The target is a copper chaperone from Flammeovirga, or possibly one domain of it.

Target sequence: MKEIIIISSLLLATVTSCTTSTKKHETEIVVTTEQTQKTFKLKKFKSSCCVGIVQYSLKELDGFIMMKPNLDKSEITVWYDQNKSSEKEIVKAINTTPYKVI

Starting minibinder sequence: SEEFERFLREMREVFREHPEISEAEAESMLEHLREMYERGEERHLRRIRRILEEYRRAGSPEERRELLRRIMEEARRGMIEIFKRKRRAAQ

This is the structural model for those sequences.
Amino acid sequence: MKEIIIISSLLLATVTSCTTSTKKHETEIVVTTEQTQKTFKLKKFKSSCCVGIVQYSLKELDGFIMMKPNLDKSEITVWYDQNKSSEKEIVKAINTTPYKVI
Amino acid sequence: SEEFERFLREMREVFREHPEISEAEAESMLEHLREMYERGEERHLRRIRRILEEYRRAGSPEERRELLRRIMEEARRGMIEIFKRKRRAAQ
Repeated sequence: MKEIIIISSLLLATVTSCTTSTKKHETEIVVTTEQTQKTFKLKKFKSSCCVGIVQYSLKELDGFIMMKPNLDKSEITVWYDQNKSSEKEIVKAINTTPYKVI
Repeated sequence: SEEFERFLREMREVFREHPEISEAEAESMLEHLREMYERGEERHLRRIRRILEEYRRAGSPEERRELLRRIMEEARRGMIEIFKRKRRAAQ
């Protein structure tokens, strides 16, 4: 069922014409989403307010995809596209907040 | 101020009534409320005080839990506004 739904939703005619005629070759775009994740321990990261502030700062990065907090451990896990943002940029964004990477 | 310190004591008692709120989270929230006061985030603090009045008159634990959720959301919004102002001032 899932395989059939995916194929059906793409619909035969539109798939072939859109991807090819736009002249954006998959190789020419060379767009590989290199999604990666990294977990950071943060100072004073103890409440939902902290989560909101860190998320606000991270959302400004082109490569940011999502974050998931673990308040019990004072950690966040950040998913990002390595082609658009570096780990160094992620750390820099977090460090603009009060909740510095340890 | 003495009025604000009384408000913080009331909020601490509210957090204590809710076991889902750890002591560490409660202390973090109290620090955030104090920062909102120090930074002049009066709009969100007024909304929180109003919700706290509803909390004191609530008739059920379920209603109190929902009102606490609203208080924490307002605090989160106030802290985000403070952070936005800091970012603009640094530019």

All structures and outcomes here were computed by a prediction model, and none was measured in an assay.

## Candidate 1: Ser28→Tyr/His32→Trp

Both mutations lay in the binder's second helix. Ser28 had packed against target Lys46 and hydrogen-bonded to Ser47, while His32 had rested on target Cys49 and hydrogen-bonded to Tyr99. The pair was predicted to impair binding severely, and the model could no longer place the binder with confidence. Two bulky rings may have crowded the target's loops and disrupted those hydrogen bonds.

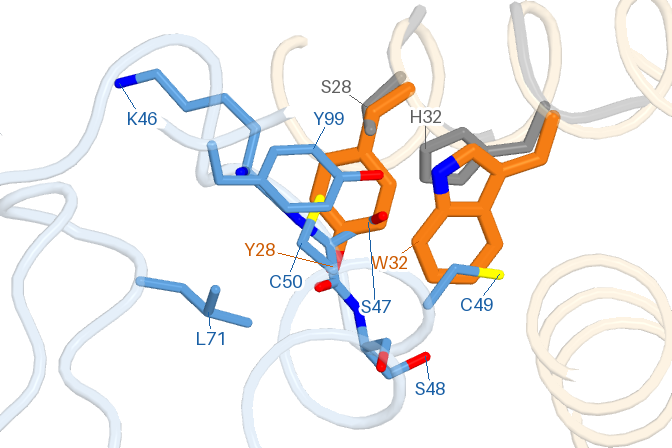
Ser28→Tyr/His32→Trp laid onto the earlier pose near target Lys46, Ser47, Cys49 and Tyr99, with old side chains gray, new ones orange and target residues blue. Here and below, any dashes link polar atoms that lie close in one sampled model; some don't hold up in repeat predictions, and the text doesn't count them.

## Candidate 2: Ser28→Gly/Met79→Phe

Ser28, the partner of target Ser47, was changed along with Met79, which had packed on target Cys49 and Ile53 from the binder's fourth helix. By the model, this candidate was far less likely to bind. No reliable pose emerged. Glycine offers no hydroxyl and tends to loosen helices, and a rigid phenyl ring may not have fitted where flexible methionine had.

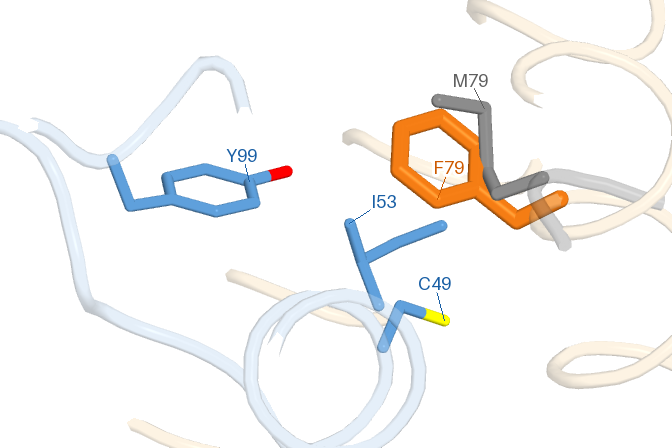
Met79→Phe beside target Cys49, Ile53 and Tyr99.

## Candidate 3: Ala75→Phe/Ile80→Arg

In the fourth helix, Ala75 had only grazed target Cys49, and Ile80 had lain against target Gly52. Predicted binding diminished sharply, leaving the docking uncertain. A glycine lets a neighboring helix come very close, so a long, charged arginine may have suited that spot poorly, though the added ring at 75 could also have been responsible.

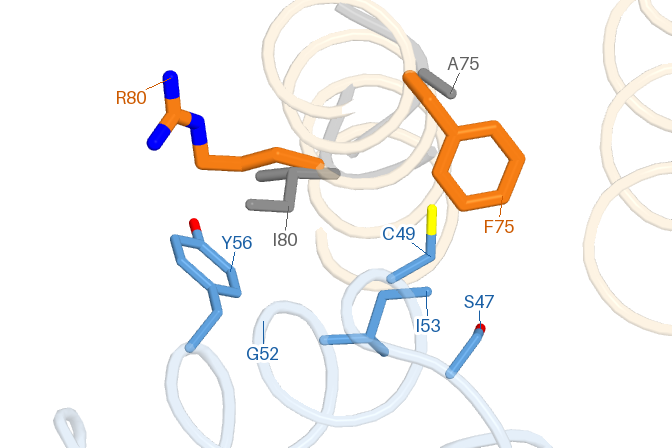
Ala75→Phe/Ile80→Arg laid onto the earlier pose near target Cys49, Gly52 and Tyr56.

## Candidate 4: His32→Phe/Lys84→Met

His32 had contacted target Cys49 and Tyr99, and Lys84 had packed along target Tyr56. The model rated this candidate much less likely to bind and found no convincing arrangement for it. Phenylalanine keeps a ring but cannot reproduce histidine's hydrogen bond to Tyr99. That was a plausible cause, although it could not be separated from the loss of the lysine.

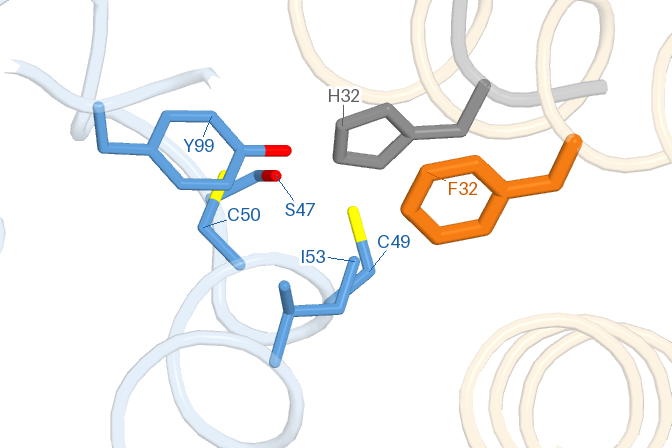
His32→Phe among target Cys49, Cys50 and Tyr99.

## Candidate 5: Met79→Ala/Phe83→Trp

These positions sat one turn apart on the fourth helix. Met79 had touched target Cys49 and Ile53, and Phe83 had packed on target Ile53, Tyr56, Ser57 and Thr97. The combination was predicted to boost binding greatly and became the parent sequence.

Ala79 retained Cys49. Trp83 kept Ile53, Tyr56 and Thr97, gave up Ser57 and reached Thr96 and Pro98, while binder Ile80 picked up target Tyr56. Trimming residue 79 may have let the helix settle more snugly, with the ring at 83 covering more of this largely nonpolar patch. Neither mutation was tested alone.

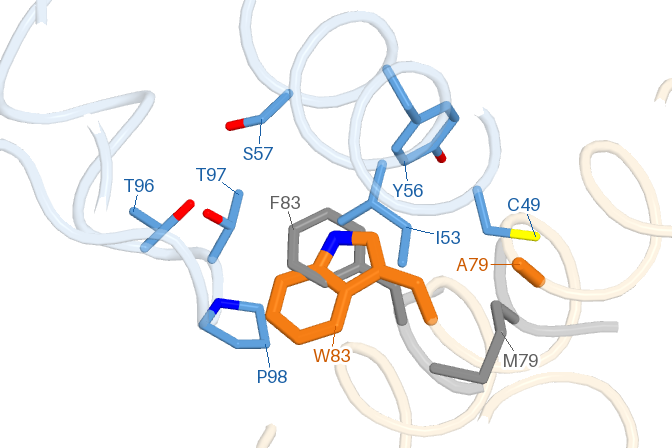
Met79→Ala/Phe83→Trp against target Cys49, Ile53, Tyr56, Thr96, Thr97 and Pro98.

## Candidate 6: Glu25→Leu/Ala75→Ser

Glu25, in the second helix, had packed on target Ser47, and Ala75 had lain at the fringe of target Cys49. A large impairment of binding was predicted, with no trustworthy pose. Leucine may have been a poor match for the polar loop around Ser47, or serine, a weaker helix former than alanine, may have unsettled the fourth helix.

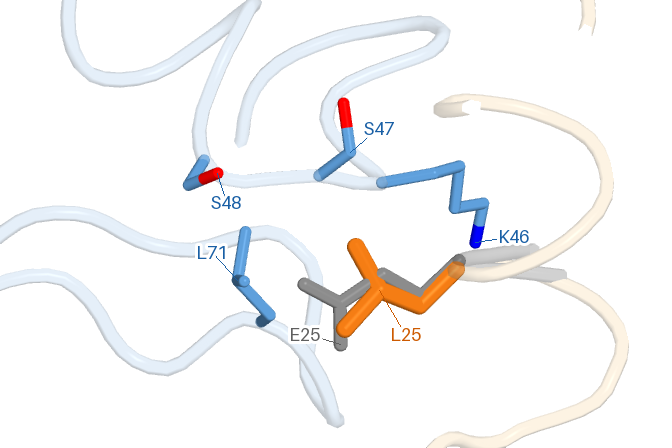
Glu25→Leu laid onto the earlier pose near target Lys46, Ser47, Ser48 and Leu71.

## Candidate 7: Ser28→Ile/Ala79→Leu

Ser28 had sat against target Lys46 and Ser47, and Ala79 against target Cys49. This candidate was far less likely to bind than the parent sequence, by the model. Its position on the target was unresolved. Both mutations added bulk at close contacts, and isoleucine also removed the hydroxyl available to Ser47, so either could have disturbed the fit.

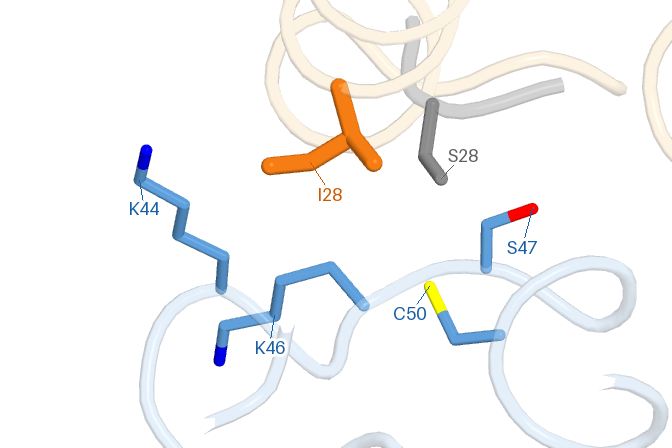
Ser28→Ile near target Lys46, Ser47 and Cys50.

## Candidate 8: Glu25→Gln/Arg76→Leu

Glu25 had touched target Ser47. In this parent sequence, Arg76 had packed on target Ser48 and Gly52 and hydrogen-bonded to Gln55. The mutations were predicted to diminish binding greatly, and no dependable complex formed in the model. Leucine could not keep the bond to Gln55, and glutamine removed a negative charge near target Lys46, but which mattered, if either, was unclear.

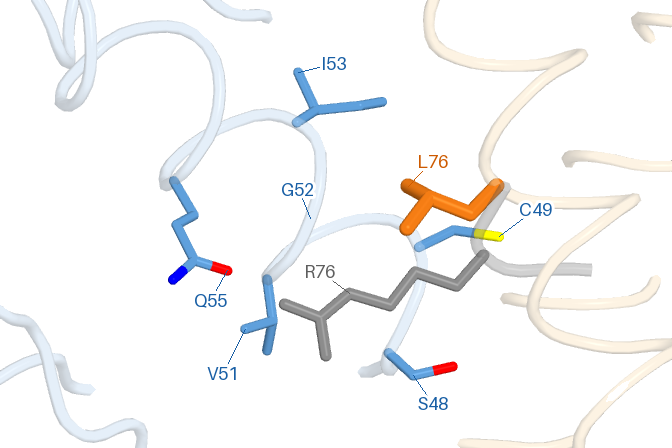
Arg76→Leu near target Ser48, Gly52 and Gln55.

## Candidate 9: Leu33→Phe/Arg34→Glu/Met72→Lys

Leu33 and Arg34 had made no lasting contact with the target, and Met72 had only brushed target Ser48. Predicted binding was essentially unchanged, so the parent sequence was kept. Phe33 and Glu34 remained off the interface, and Lys72 touched Ser48 just as faintly. Their limited involvement probably explained why even a charge reversal was tolerated.

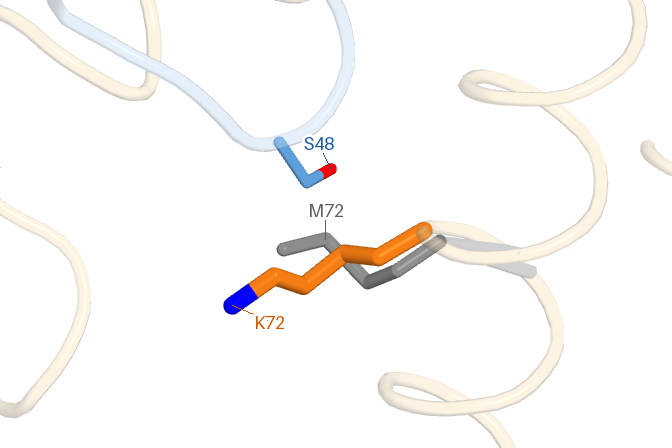
Met72→Lys beside target Ser48.

## Candidate 10: Ala79→Val/Arg87→Tyr

Ala79 had packed on target Cys49, and Arg87, farther along the same helix, had formed a salt bridge with target Glu60. The model predicted a severe impairment of binding and could not settle on a pose. Tyrosine cannot supply the positive charge for that bridge. Valine is also wider than alanine and less comfortable in a helix, so both mutations were suspects.

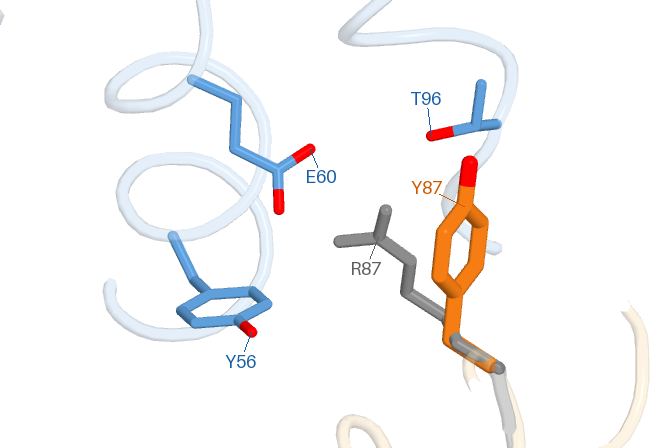
Arg87→Tyr laid onto the earlier pose near target Tyr56, Glu60 and Thr96.

## Candidate 11: His32→Ser/Trp83→Phe

His32 had packed on target Cys49 and hydrogen-bonded to Tyr99. Trp83 had covered target Ile53, Tyr56, Thr96, Thr97 and Pro98. Together the mutations made the design much less likely to bind, by the model.

Ser32 still touched Cys49 but lost the bond to Tyr99, and Phe83 kept all of tryptophan's partners except Pro98. Since phenylalanine had already supported a modelled interface in the starting design, the missing histidine seemed the likelier cause.

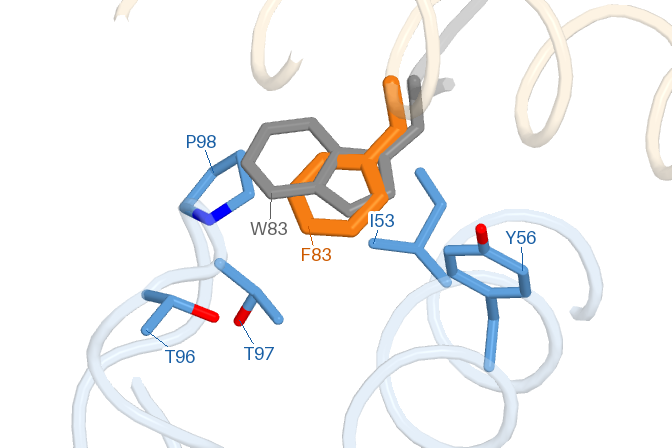
Trp83→Phe among target Ile53, Tyr56, Thr96, Thr97 and Pro98.

## Candidate 12: Arg39→Tyr/Met72→Lys/Ile80→Val

Arg39 had no steady target partner, Met72 had skimmed target Ser48, and Ile80 had packed on target Gly52 and Tyr56. This trio was predicted to improve binding, and it was carried forward as the parent sequence.

Tyr39 stayed off the interface, Lys72 made a backbone hydrogen bond with Ser48, and Val80 kept both of isoleucine's partners. Binder Met29, meanwhile, lost touch with target Ser47 and Cys49. The shorter valine may have allowed a closer approach over Gly52. Lys72 had brought no evident gain in candidate 9, so the new bond may have reflected a shift in the whole pose.

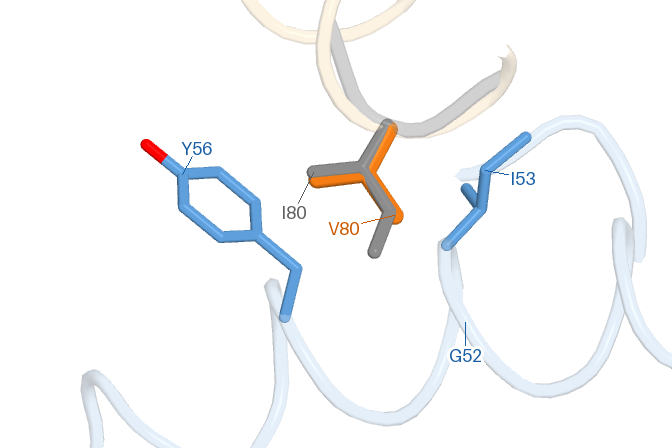
Ile80→Val against target Gly52, Ile53 and Tyr56.

## Candidate 13: Glu3→Pro/Arg77→Glu

Neither Glu3, at the start of the first helix, nor Arg77, in the fourth, had touched the target consistently. The candidate was about as likely to bind as its parent, by the model, and was not adopted. Neither new residue gained a steady contact. Proline is often tolerated in a helix's first turn, which may explain why it did no apparent harm.

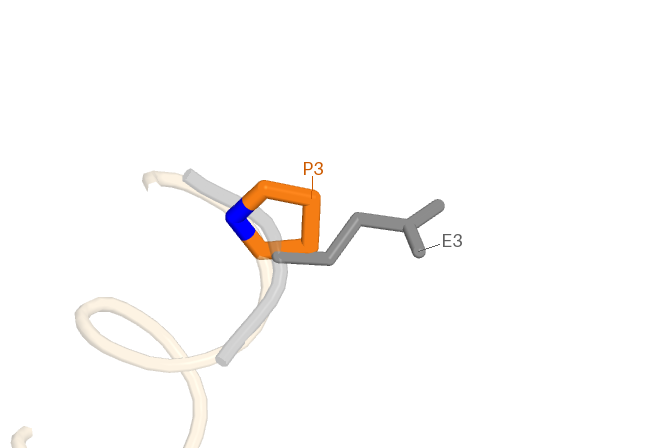
Glu3→Pro, with no target residue close enough to be drawn.

## Candidate 14: Glu25→Lys/Arg76→Lys/Ala79→Glu

Glu25 had packed on target Lys46 and Ser47, Arg76 on target Ser48, Cys49 and Gly52, and Ala79 on Cys49. Predicted binding diminished steeply, and the binder had no well-defined placement. Glutamate at 79 would have pushed a charge into a tight, mostly nonpolar contact, while lysine at 25 may have been repelled by target Lys46.

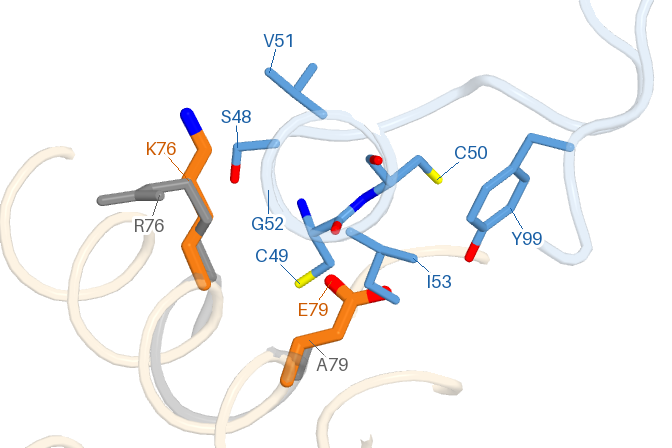
Arg76→Lys/Ala79→Glu laid onto the earlier pose near target Ser48, Cys49, Gly52 and Ile53.

## Candidate 15: Trp83→Leu/Lys84→Met

Trp83 had spanned the patch from target Ile53 and Tyr56 to Pro98, with Lys84 also leaning on Tyr56. These mutations were predicted to impair binding heavily. The model gave no credible pose. Leucine probably lacked the broad, flat face needed for that patch, but Lys84→Met had also appeared in candidate 4 and may have contributed both times.

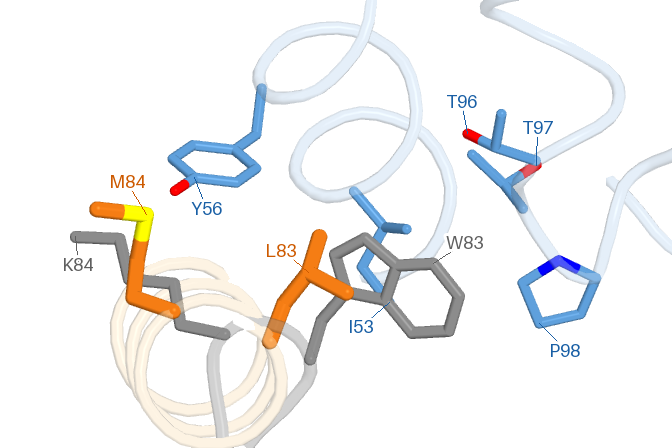
Trp83→Leu/Lys84→Met laid onto the earlier pose near target Ile53, Tyr56, Thr97 and Pro98.

## Candidate 16: Glu25→Lys/Val80→Ile

Glu25 had contacted target Lys46 and Ser47, and Val80 had contacted target Gly52 and Tyr56. By the model, binding became far less likely.

Lys25 held on to Ser47 but no longer touched Lys46, whereas Ile80 kept both of valine's partners. Earlier parent sequences had accommodated isoleucine, so repulsion between the two lysines was the more persuasive explanation, though the extra bulk at 80 may have added to it.

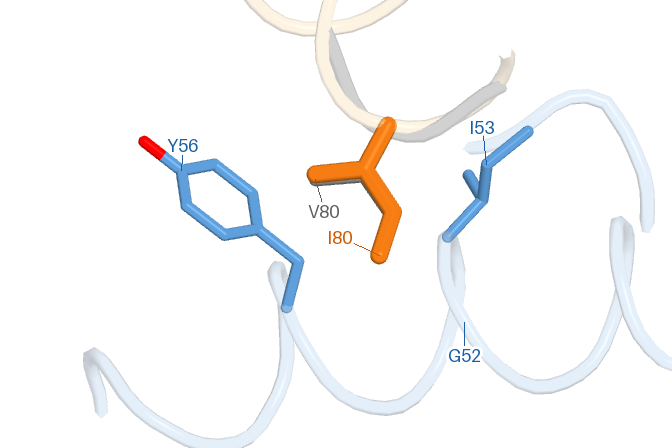
Val80→Ile against target Gly52, Ile53 and Tyr56.

## Candidate 17: Glu25→Gln/Lys72→Glu/Arg76→Tyr

All three positions faced the target stretch from Lys46 to Gly52. Glu25 had packed on Lys46 and Ser47, Lys72 had made the backbone hydrogen bond with Ser48, and Arg76 had packed on Ser48, Cys49 and Gly52. The set was predicted to diminish binding substantially.

Gln25 only grazed target Lys46, Ser47 and Leu71, and Glu72 scarcely reached Ser48. Tyr76 packed on target Val51 and Gly52 and hydrogen-bonded to Gln55. Those contacts apparently did not make up for the looser hold around Ser47 and Ser48.

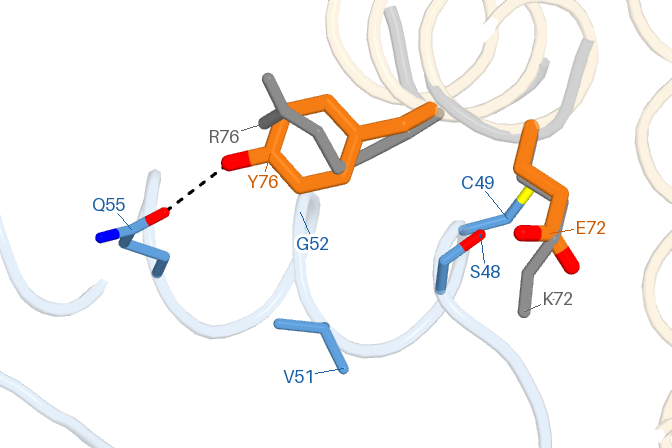
Lys72→Glu/Arg76→Tyr near target Ser48, Val51, Gly52 and Gln55.

## Candidate 18: Arg76→Ala/Trp83→Phe

Arg76 had lain across target Ser48, Cys49 and Gly52, and Trp83 across target Ile53, Tyr56, Thr96, Thr97 and Pro98. The model predicted improved binding, making this the new parent sequence.

Ala76 made only glancing contact with Ser48 and Cys49, and Phe83 retained all of tryptophan's partners. Binder Met29 regained target Ser47 and Cys49, and binder Lys72 now packed on Ser48. Removing the long arginine may have let both helices close around that stretch. The result also suggested that Phe83 had not been the main problem in candidate 11.

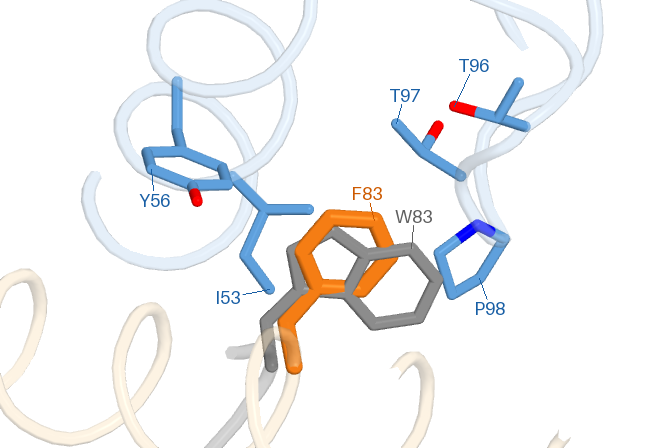
Trp83→Phe against target Ile53, Tyr56, Thr96, Thr97 and Pro98.

## Candidate 19: Glu25→Tyr/Ala76→Leu

Glu25 had packed on target Lys46 and Ser47, and Ala76 had lightly touched target Ser48 and Cys49. Predicted binding stayed about level, and the parent sequence was retained.

Tyr25 packed on target Ser47 and Leu71 and hydrogen-bonded to Ser48, while Leu76 packed on Ser48 and Gly52. In exchange, binder Lys72 lost its hold on target Ser48, and binder Ala79 lost target Ile53. The gains and losses seemed to cancel, which indicated that a negative charge at 25 was not indispensable.

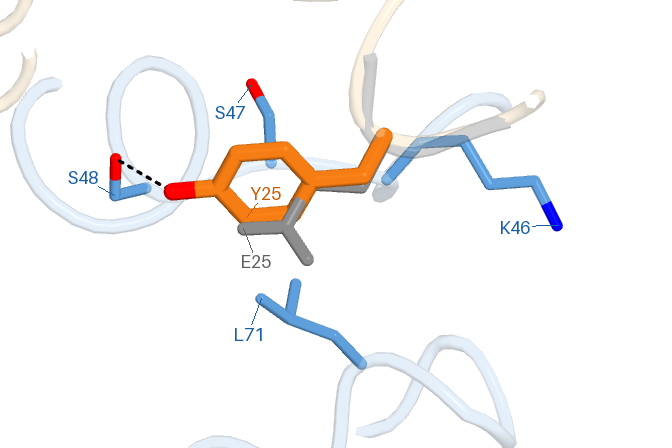
Glu25→Tyr near target Lys46, Ser47, Ser48 and Leu71.

## The best design and what the target favors

Candidate 18 was the best overall, with a confidently modelled interface, and was far more likely to bind than the starting design, by the model. It carried Arg39→Tyr/Met72→Lys/Arg76→Ala/Met79→Ala/Ile80→Val, with position 83 back at phenylalanine.

Final sequence: SEEFERFLREMREVFREHPEISEAEAESMLEHLREMYEYGEERHLRRIRRILEEYRRAGSPEERRELLRRIKEEAARGAVEIFKRKRRAAQ

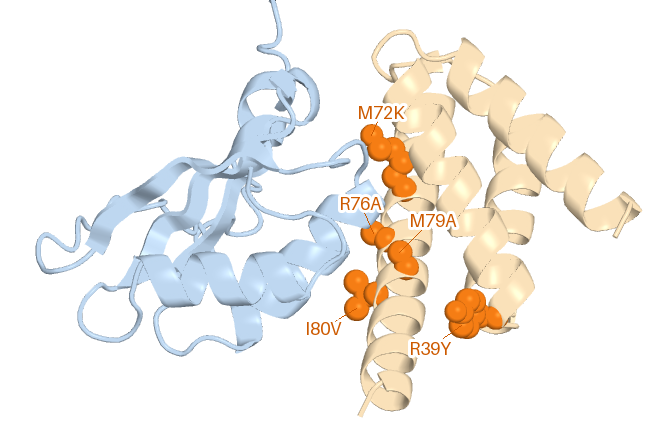
The final complex, with the target pale blue, the binder pale orange and side chains that differ from the start shown as orange spheres.

The predictions favored small side chains where the binder's fourth helix crossed target Cys49, Gly52 and Ile53: alanine at 79, valine at 80 and alanine at 76, although leucine at 76 was tolerated alongside Tyr25. They favored an aromatic ring at 83, either phenylalanine or tryptophan, over the target patch of Ile53, Tyr56, Thr96, Thr97 and Pro98. Around these, the best design had Lys72 at target Ser48, Lys84 on target Tyr56 and Arg87 paired with target Glu60.

On the second helix, the predictions favored keeping Ser28 and His32 for their hydrogen bonds to target Ser47 and Tyr99. Met29 packed on target Ser47 and Cys49, and position 25 accepted glutamate or tyrosine beside the Ser47 loop.

Candidates fared poorly in the model when they put lysine at 25, enlarged Ala79, placed arginine at 80, removed the ring at 83, or replaced Ser28, His32, Ala75, Lys84 or Arg87. Because mutations always came in groups, these preferences remain inferences about the individual positions.